The target is the Holliday junction branch migration complex subunit RuvA from the Parcubacteria group.

Target sequence: MIYSLKGKVTGRGDSFLVLEVGGVGFKVSTVSRTLRDAAKSAGEVKLFCYPYIREEQLELYGFREEEALRLFEMLNTVAGIGPKTALGILEVDTVPNIMAAIIGRRAELLTRTSGIGRKTAERIILELQSRIKLPKAKALTEKMDIDREVEEALIGLGYGRGDVREAVRLVPESEKTLEERLKFALKSLSRAK

Starting nanobody, numbered sequentially along the chain: QVQLQESGGGLVQPGGSLRLSCAASGFIFRAAWMSWVRQAPGEGREWVSDISAFYGYTYYADSVKGRFTIARDNVKNTLYLLMDSLKSDDTAVYYCARREMGGDSGDPYDYWGQGTQVTVSS

Computed backbone of the complex, before any changes:
């Protein structure tokens, strides 16, 4: 079974890259940040792979981290969650933050995924909560609560939701308090204008 | 045709051990995420343990962690549950189940075995 691939990127599309290993090109579906990182790399890329096998489908999914692979597999075990939807969930935020949202019952993070409503988000939480171990889950959920308040404040000031979300994502972990994180995000938004 | 057949259940004293087996056929076993699920009398079904496809990552309910071990033999197409330090609370019918990956149904499992009874009593 293909556990990982290491090779050169010789092709890419909107949601996949082609990894050439020993003259063989593997089409690997992956998340946007992996596609962007691969575009910057002149050397080889290593991906942890999941072969998705169904009656009439053979697809390969790949991730930079083993934790992303494991979360992708878990998401696929949830009723109504297929591989494309699972990939979409992994686009929403970092793996630790998605895991923290599941542990902390923060359905709203999951609903940012196209095609996932509140009911489906709650099903994901219900089914996966006991399988996920994350040592700093409480601290991460507290940060998520702070960042939601930052987003609401910035949207209230008139910034676009997409721009606000991106600005908040860029705030370093070293900025801990609501005031610190708000100031950083606001500076990012003002500088871009 | 998918078939799952459990065996190895029985009566055991507290602190004892048991090995459950599940013979699988009619599908590509190594490509399947497999589970053990149990049901005590008068209760709903309780997830016990998972083993992922291909890489064999194992997951356990808190109630059995450290006492139970899930394993798979992809050559013999057999799923195992090794149960140690059994308690009266472990008394249940144990089912082997295949998880439905990417399905549209409300049920996370698409196929179930008939179950095997485990009874832990003094």

Every structure and effect described here is a computed prediction, and none comes from a binding experiment.

The first mutant carries W33I in the binder's CDR1, where tryptophan rests against target residues E73, M74 and T77. It is predicted to bind more weakly than the starting design, which remains the template. No reliable bound arrangement emerges, but isoleucine is probably too small to replace the broad ring.

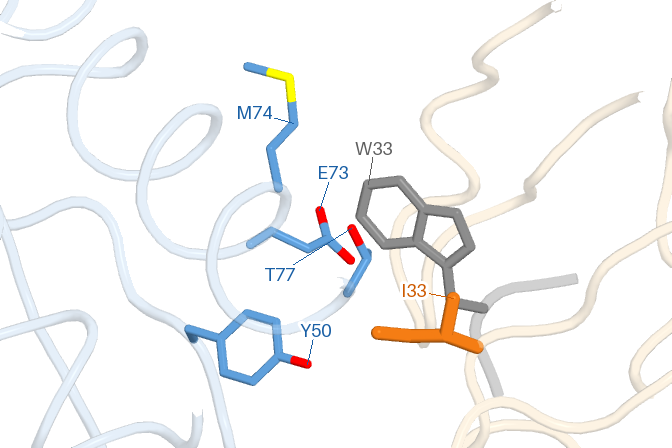
W33I near target Y50, E73, M74 and T77, with the old side chain gray, the new one orange and target residues blue. Here and below, any dashes link polar atoms that lie close in one sampled model; some don't hold up in repeat predictions, and the text doesn't count them.

Y59N and G103P are tried together. In CDR2, Y59 touches target M74, while G103 in CDR3 shares a backbone hydrogen bond with target G80. The pair is predicted to bind more weakly, and its contacts are uncertain. Asparagine gives up a ring and proline restricts the backbone, so either could be responsible.

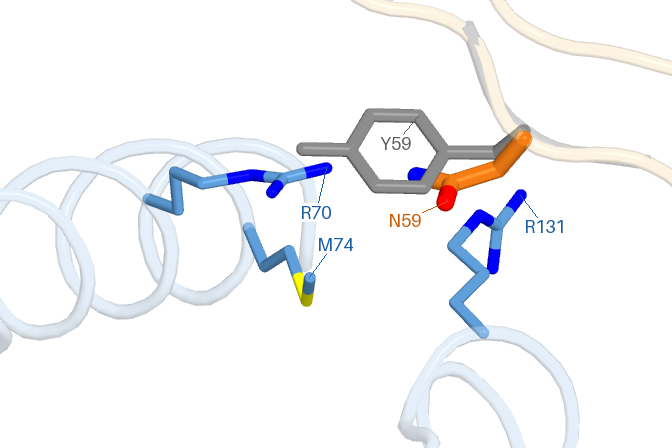
Y59N laid onto the template's pose, beside target R70, M74 and R131.

Y55T replaces a CDR2 tyrosine that hydrogen-bonds to the target backbone at I2 and C49 and lies against target Y3 and L69. Weaker binding is predicted. The mutant cannot be placed with confidence, though threonine presumably falls short of those partners despite keeping a hydroxyl.

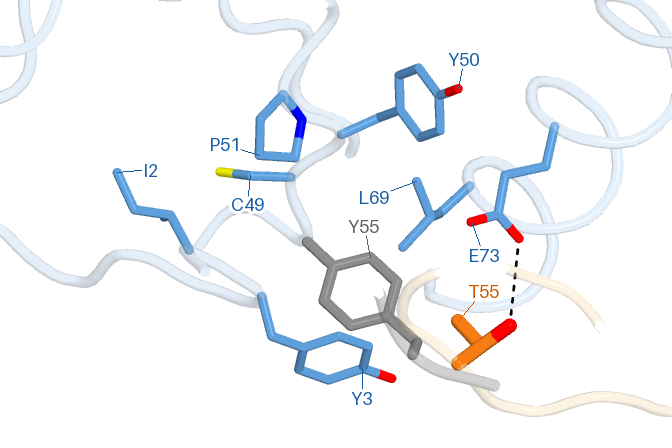
Y55T among target I2, Y3, C49, L69 and their neighbours.

Y59E changes only the tyrosine that covers target M74. This mutant is also predicted to bind more weakly. Its geometry is unresolved, but a carboxylate is likely a poor substitute for an aromatic face beside methionine.

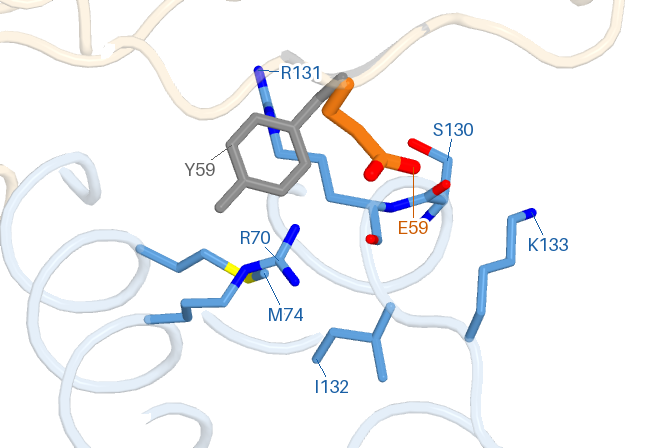
Y59E superimposed on the template's pose, near target R70, M74, R131 and K133.

Y57A trims a CDR2 side chain that hydrogen-bonds to target E66 and leans on target R70. The prediction is for weaker binding, with no dependable picture of the complex. A methyl group can make no hydrogen bond and probably preserves little of the packing.

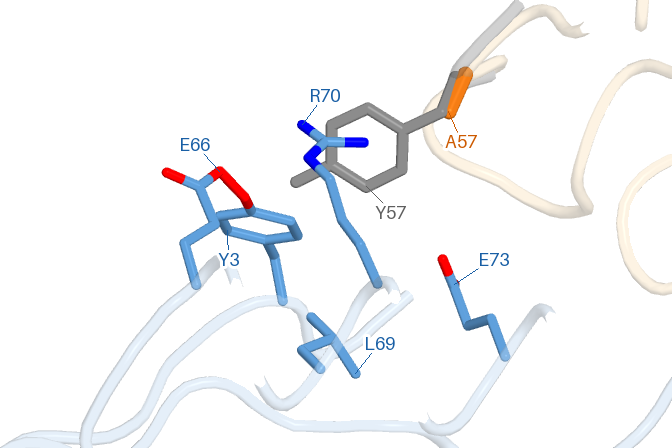
Y57A with target E66, L69, R70 and E73.

D50E lengthens the CDR2 aspartate that forms a salt bridge with target R131. Although the charge is kept, the mutant is predicted to bind more weakly. Its contacts cannot be assigned, but the bridge may have little room for an extra methylene.

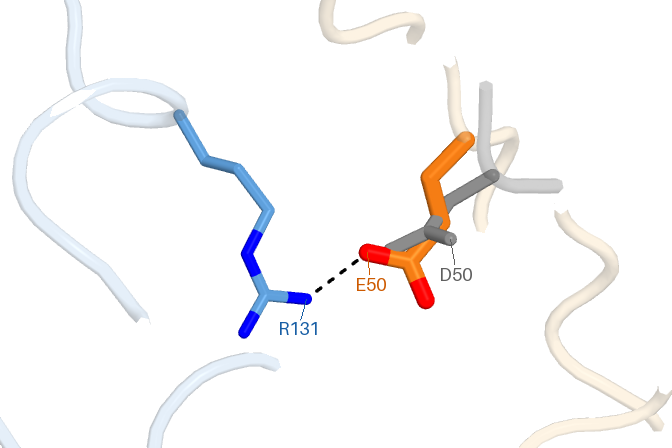
D50E beside target R131.

W33Y is paired with S52Y. The tryptophan spans target E73, M74 and T77, whereas S52 in CDR2 only grazes E73. This combination is predicted to bind more weakly, so the starting design is still the template. No clear binding mode appears, and one possibility is that a ring in place of the small serine crowds the interface.

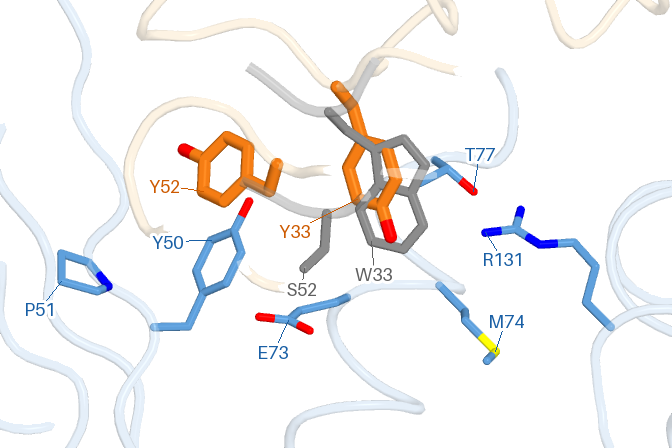
W33Y and S52Y near target Y50, E73, M74, T77 and R131.

W33Y is next paired with S52G, replacing the same two residues over target E73. The mutant is predicted to bind more tightly and becomes the template. Y33 keeps the packing against target E73 and T77, gives up M74 and hydrogen-bonds to R131. The backbone of binder A53 now bonds to target E73, binder F54 reaches target Y50, and binder Y55 exchanges a bond to the target's I2 backbone for one to Y3. Binder K65 also moves clear of the like-charged target K133.

Since this mutant and the previous one differ only at position 52, glycine suits that site better than tyrosine, perhaps by letting CDR2 settle closer. How the gain over the start divides between W33Y and S52G is unknown.

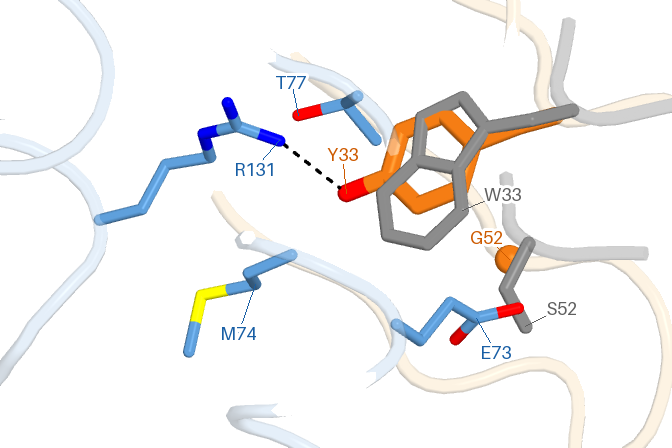
W33Y and S52G with target E73, M74, T77 and R131.

F54M and R99I alter two loops at once. In CDR2, F54 lies against target M1, Y50 and P51, and its backbone bonds to target Y3. In CDR3, R99 touches target T77 and pairs with E127, close to the target's positive R131. Binding is predicted to be far weaker, and the complex is poorly defined. Loss of the ring, the arginine or both could explain this.

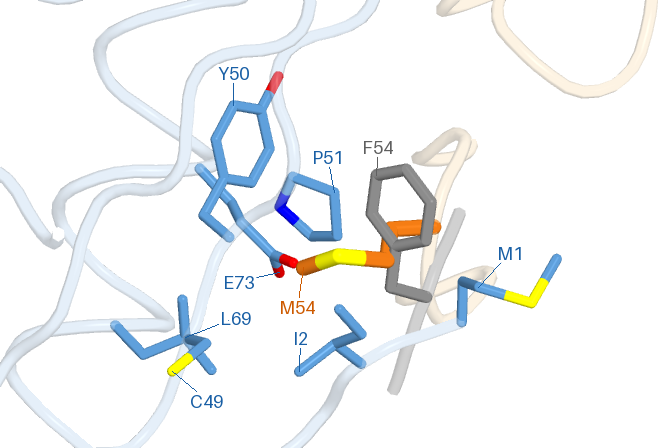
F54M near target M1, I2, Y50 and P51.

Y57Q comes with R99E. The tyrosine contacts target E66 and R70, and the arginine contacts target T77 and E127. This mutant is predicted to bind much more weakly, with no trustworthy placement. Glutamate might attract target R131 but could repel E127, and its effect cannot be separated from the loss of the ring at 57.

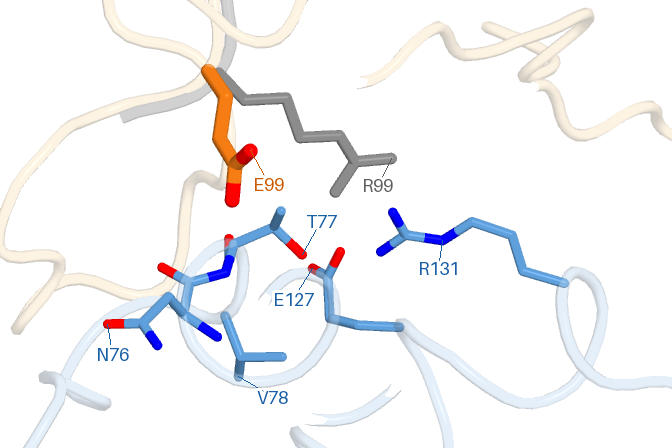
R99E laid onto the template's pose, near target T77, E127 and R131.

Y33W restores the tryptophan, accompanied by Y59L. Y33 rests on target E73 and T77 and bonds to R131, while Y59 now touches both target M74 and R131. Far weaker binding is predicted. The new contacts are unknown, but both swaps alter partners of R131, which may leave that arginine less well accommodated.

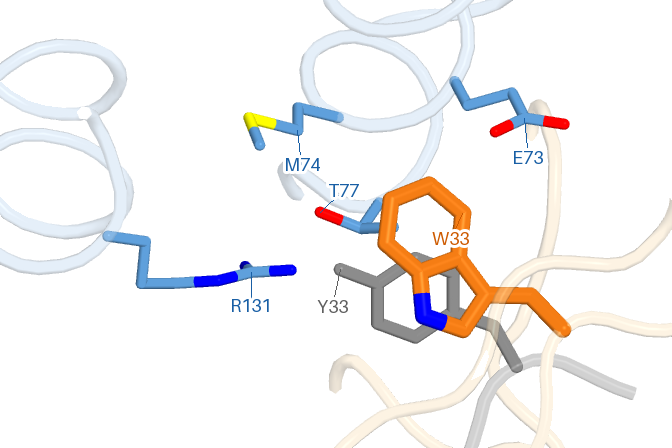
Y33W beside target E73, M74, T77 and R131.

Y55L replaces the tyrosine that packs against target Y3 and L69 and bonds to the Y3 backbone. The mutant is predicted to bind more weakly. Leucine keeps both packing contacts but cannot make the hydrogen bond, suggesting that hydrophobic bulk alone is insufficient. Taken with Y55T, this points to a need for both reach and a hydroxyl.

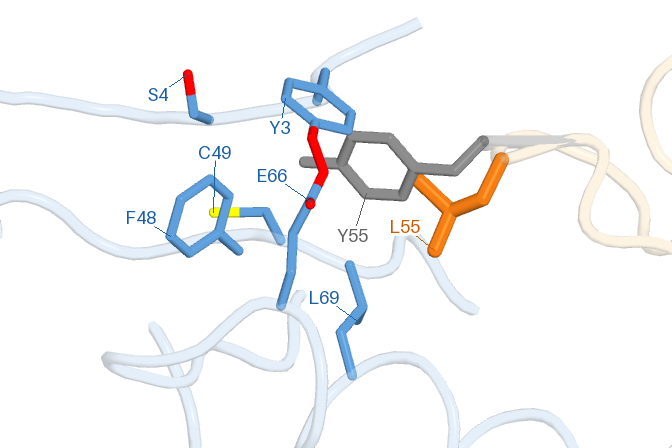
Y55L with target Y3, C49, E66 and L69.

Y33I is combined with A53S. Y33 meets target E73, T77 and R131, and A53 bonds to E73 through its backbone. The pair is predicted to bind far more weakly, without a settled orientation on the target. Loss of the ring at 33 would agree with W33I, although serine may contribute.

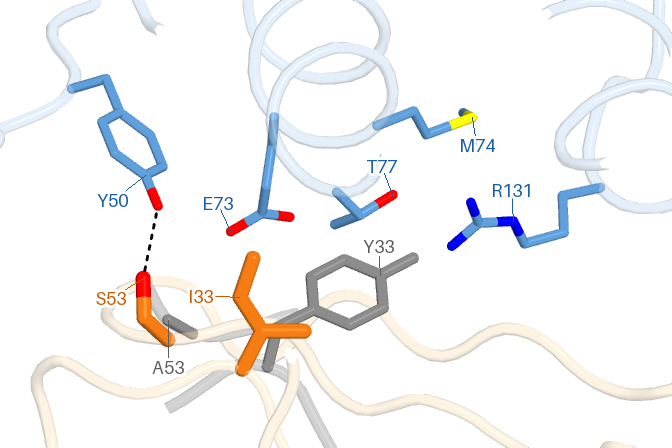
Y33I and A53S near target Y50, E73, T77 and R131.

Y57W enlarges the residue that bonds to target E66 and lies along target R70. Tighter binding is predicted, and the swap joins the template. Tryptophan loses the hydrogen bond, keeps the R70 contact and adds target L69. Broad packing seems to matter more here than the hydroxyl, consistent with the alanine and glutamine mutants.

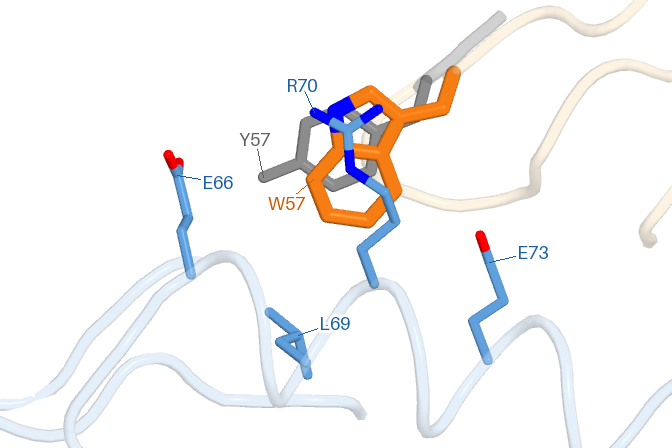
Y57W against target E66, L69, R70 and E73.

E100P changes a CDR3 residue that only brushes target N76 and T77. The mutant is predicted to bind more tightly and becomes the template. Proline makes just as little contact, and the differences lie elsewhere. Binder W47 gains packing with target S130, binder Y55 reaches target Y50, and framework D62 forms a salt bridge with target K133. Meanwhile, R99 loses its bridge to target E127, and binder M101 and G103 lose backbone bonds to target Y52 and G80, respectively. Proline may stiffen the loop in a useful shape, but this mixed exchange of contacts does not clearly explain the gain.

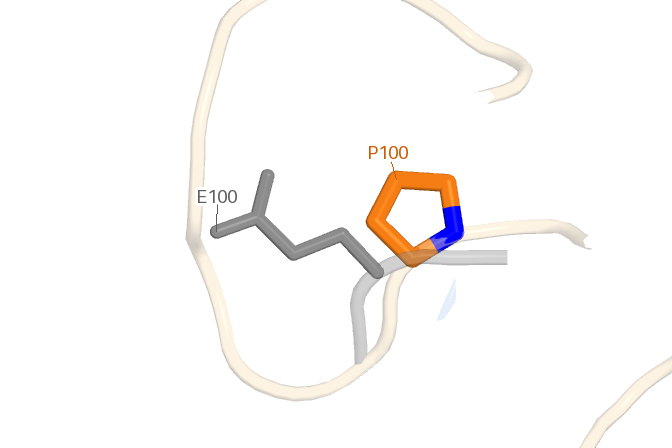
E100P, with no target residue close enough to be drawn.

R99Q removes a positive charge from a residue that packs against target T77 and the like-charged R131. The mutant is predicted to bind much more weakly, and no reliable complex is obtained. The template's contacts do not readily account for so large a loss. Arginine's long side chain may supply packing or loop support that outweighs the repulsion.

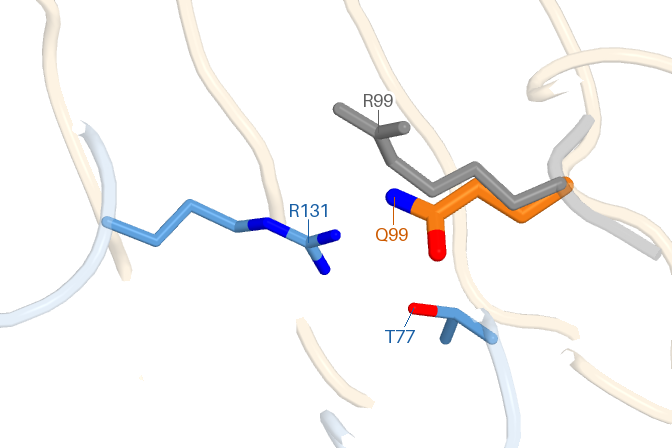
R99Q superimposed on the template's pose, beside target T77 and R131.

Y59A removes the ring lying against target M74 and R131. The prediction is for far weaker binding. Although the mutant's position is uncertain, the result fits the asparagine, glutamate and leucine mutants in suggesting that this patch needs a large, flat side chain.

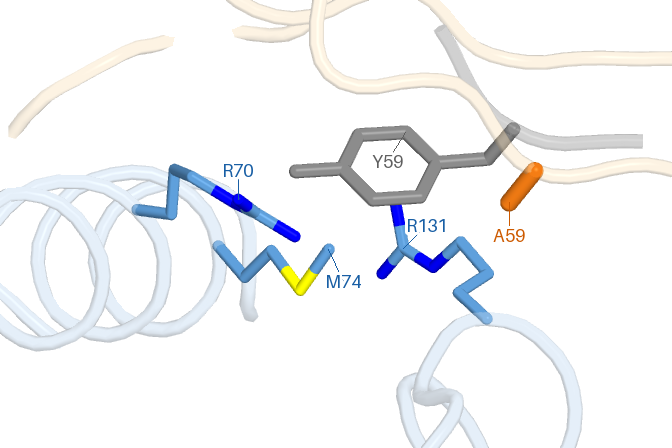
Y59A near target R70, M74 and R131.

A53L is tried with D104I. The A53 backbone bonds to target E73, and D104 in CDR3 forms a salt bridge with target R54. The mutant is predicted to bind more weakly, so the template stands. L53 loses the bond and only skims target Y50 and E73, while I104 touches R54 without pairing charges. Binder F54, Y55 and R99 also lose packing with target I53, Y50 and R131, respectively. Both swaps sacrifice a polar interaction, and either could underlie the decline.

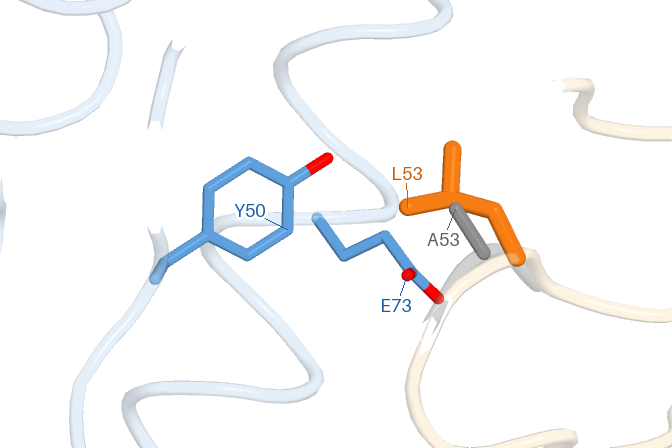
A53L beside target Y50 and E73.

The best design overall carries W33Y, S52G, Y57W and E100P. It is predicted to bind far more tightly than the start, and its interface is modelled with moderate confidence.

Final sequence: QVQLQESGGGLVQPGGSLRLSCAASGFIFRAAYMSWVRQAPGEGREWVSDIGAFYGWTYYADSVKGRFTIARDNVKNTLYLLMDSLKSDDTAVYYCARRPMGGDSGDPYDYWGQGTQVTVSS

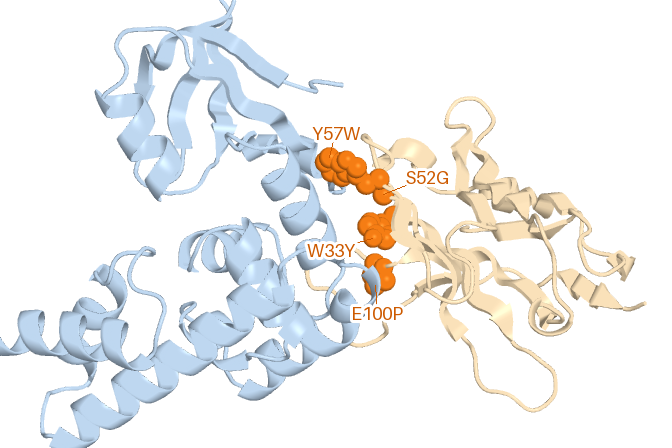
The whole final complex, with the target pale blue, the binder pale orange and the changes W33Y, S52G, Y57W and E100P as orange spheres.

Against this target, the predictions favor an interface carried largely by aromatic residues in CDR2. Binder F54 covers target M1, Y50, P51 and I53, and binder Y55 combines packing with a hydrogen bond to the backbone of target C49. Position 57 prefers a broad tryptophan over target E66, L69 and R70, and position 59 a tyrosine against target M74 and R131. That arginine is a focus of recognition, also meeting the binder's Y33 hydroxyl, W47 ring and short D50 carboxylate. Tyrosine at 33 is favored in combination with glycine at 52 and alanine at 53.

In CDR3, the predictions favor arginine at 99 and proline at 100. The same loop lays M101 against target N76 and T77, and its G102 and G103 bond to the target backbone at N76 and I81. Salt bridges from binder D62 and D104 to target K133 and R54 complete the modelled site, though neither is tested alone. The swaps to avoid are those that strip rings from 33, 55, 57 or 59, lengthen the acid at 50 or replace the arginine at 99. On the less direct evidence of paired swaps, bulky side chains at 52 and 53 are also disfavored.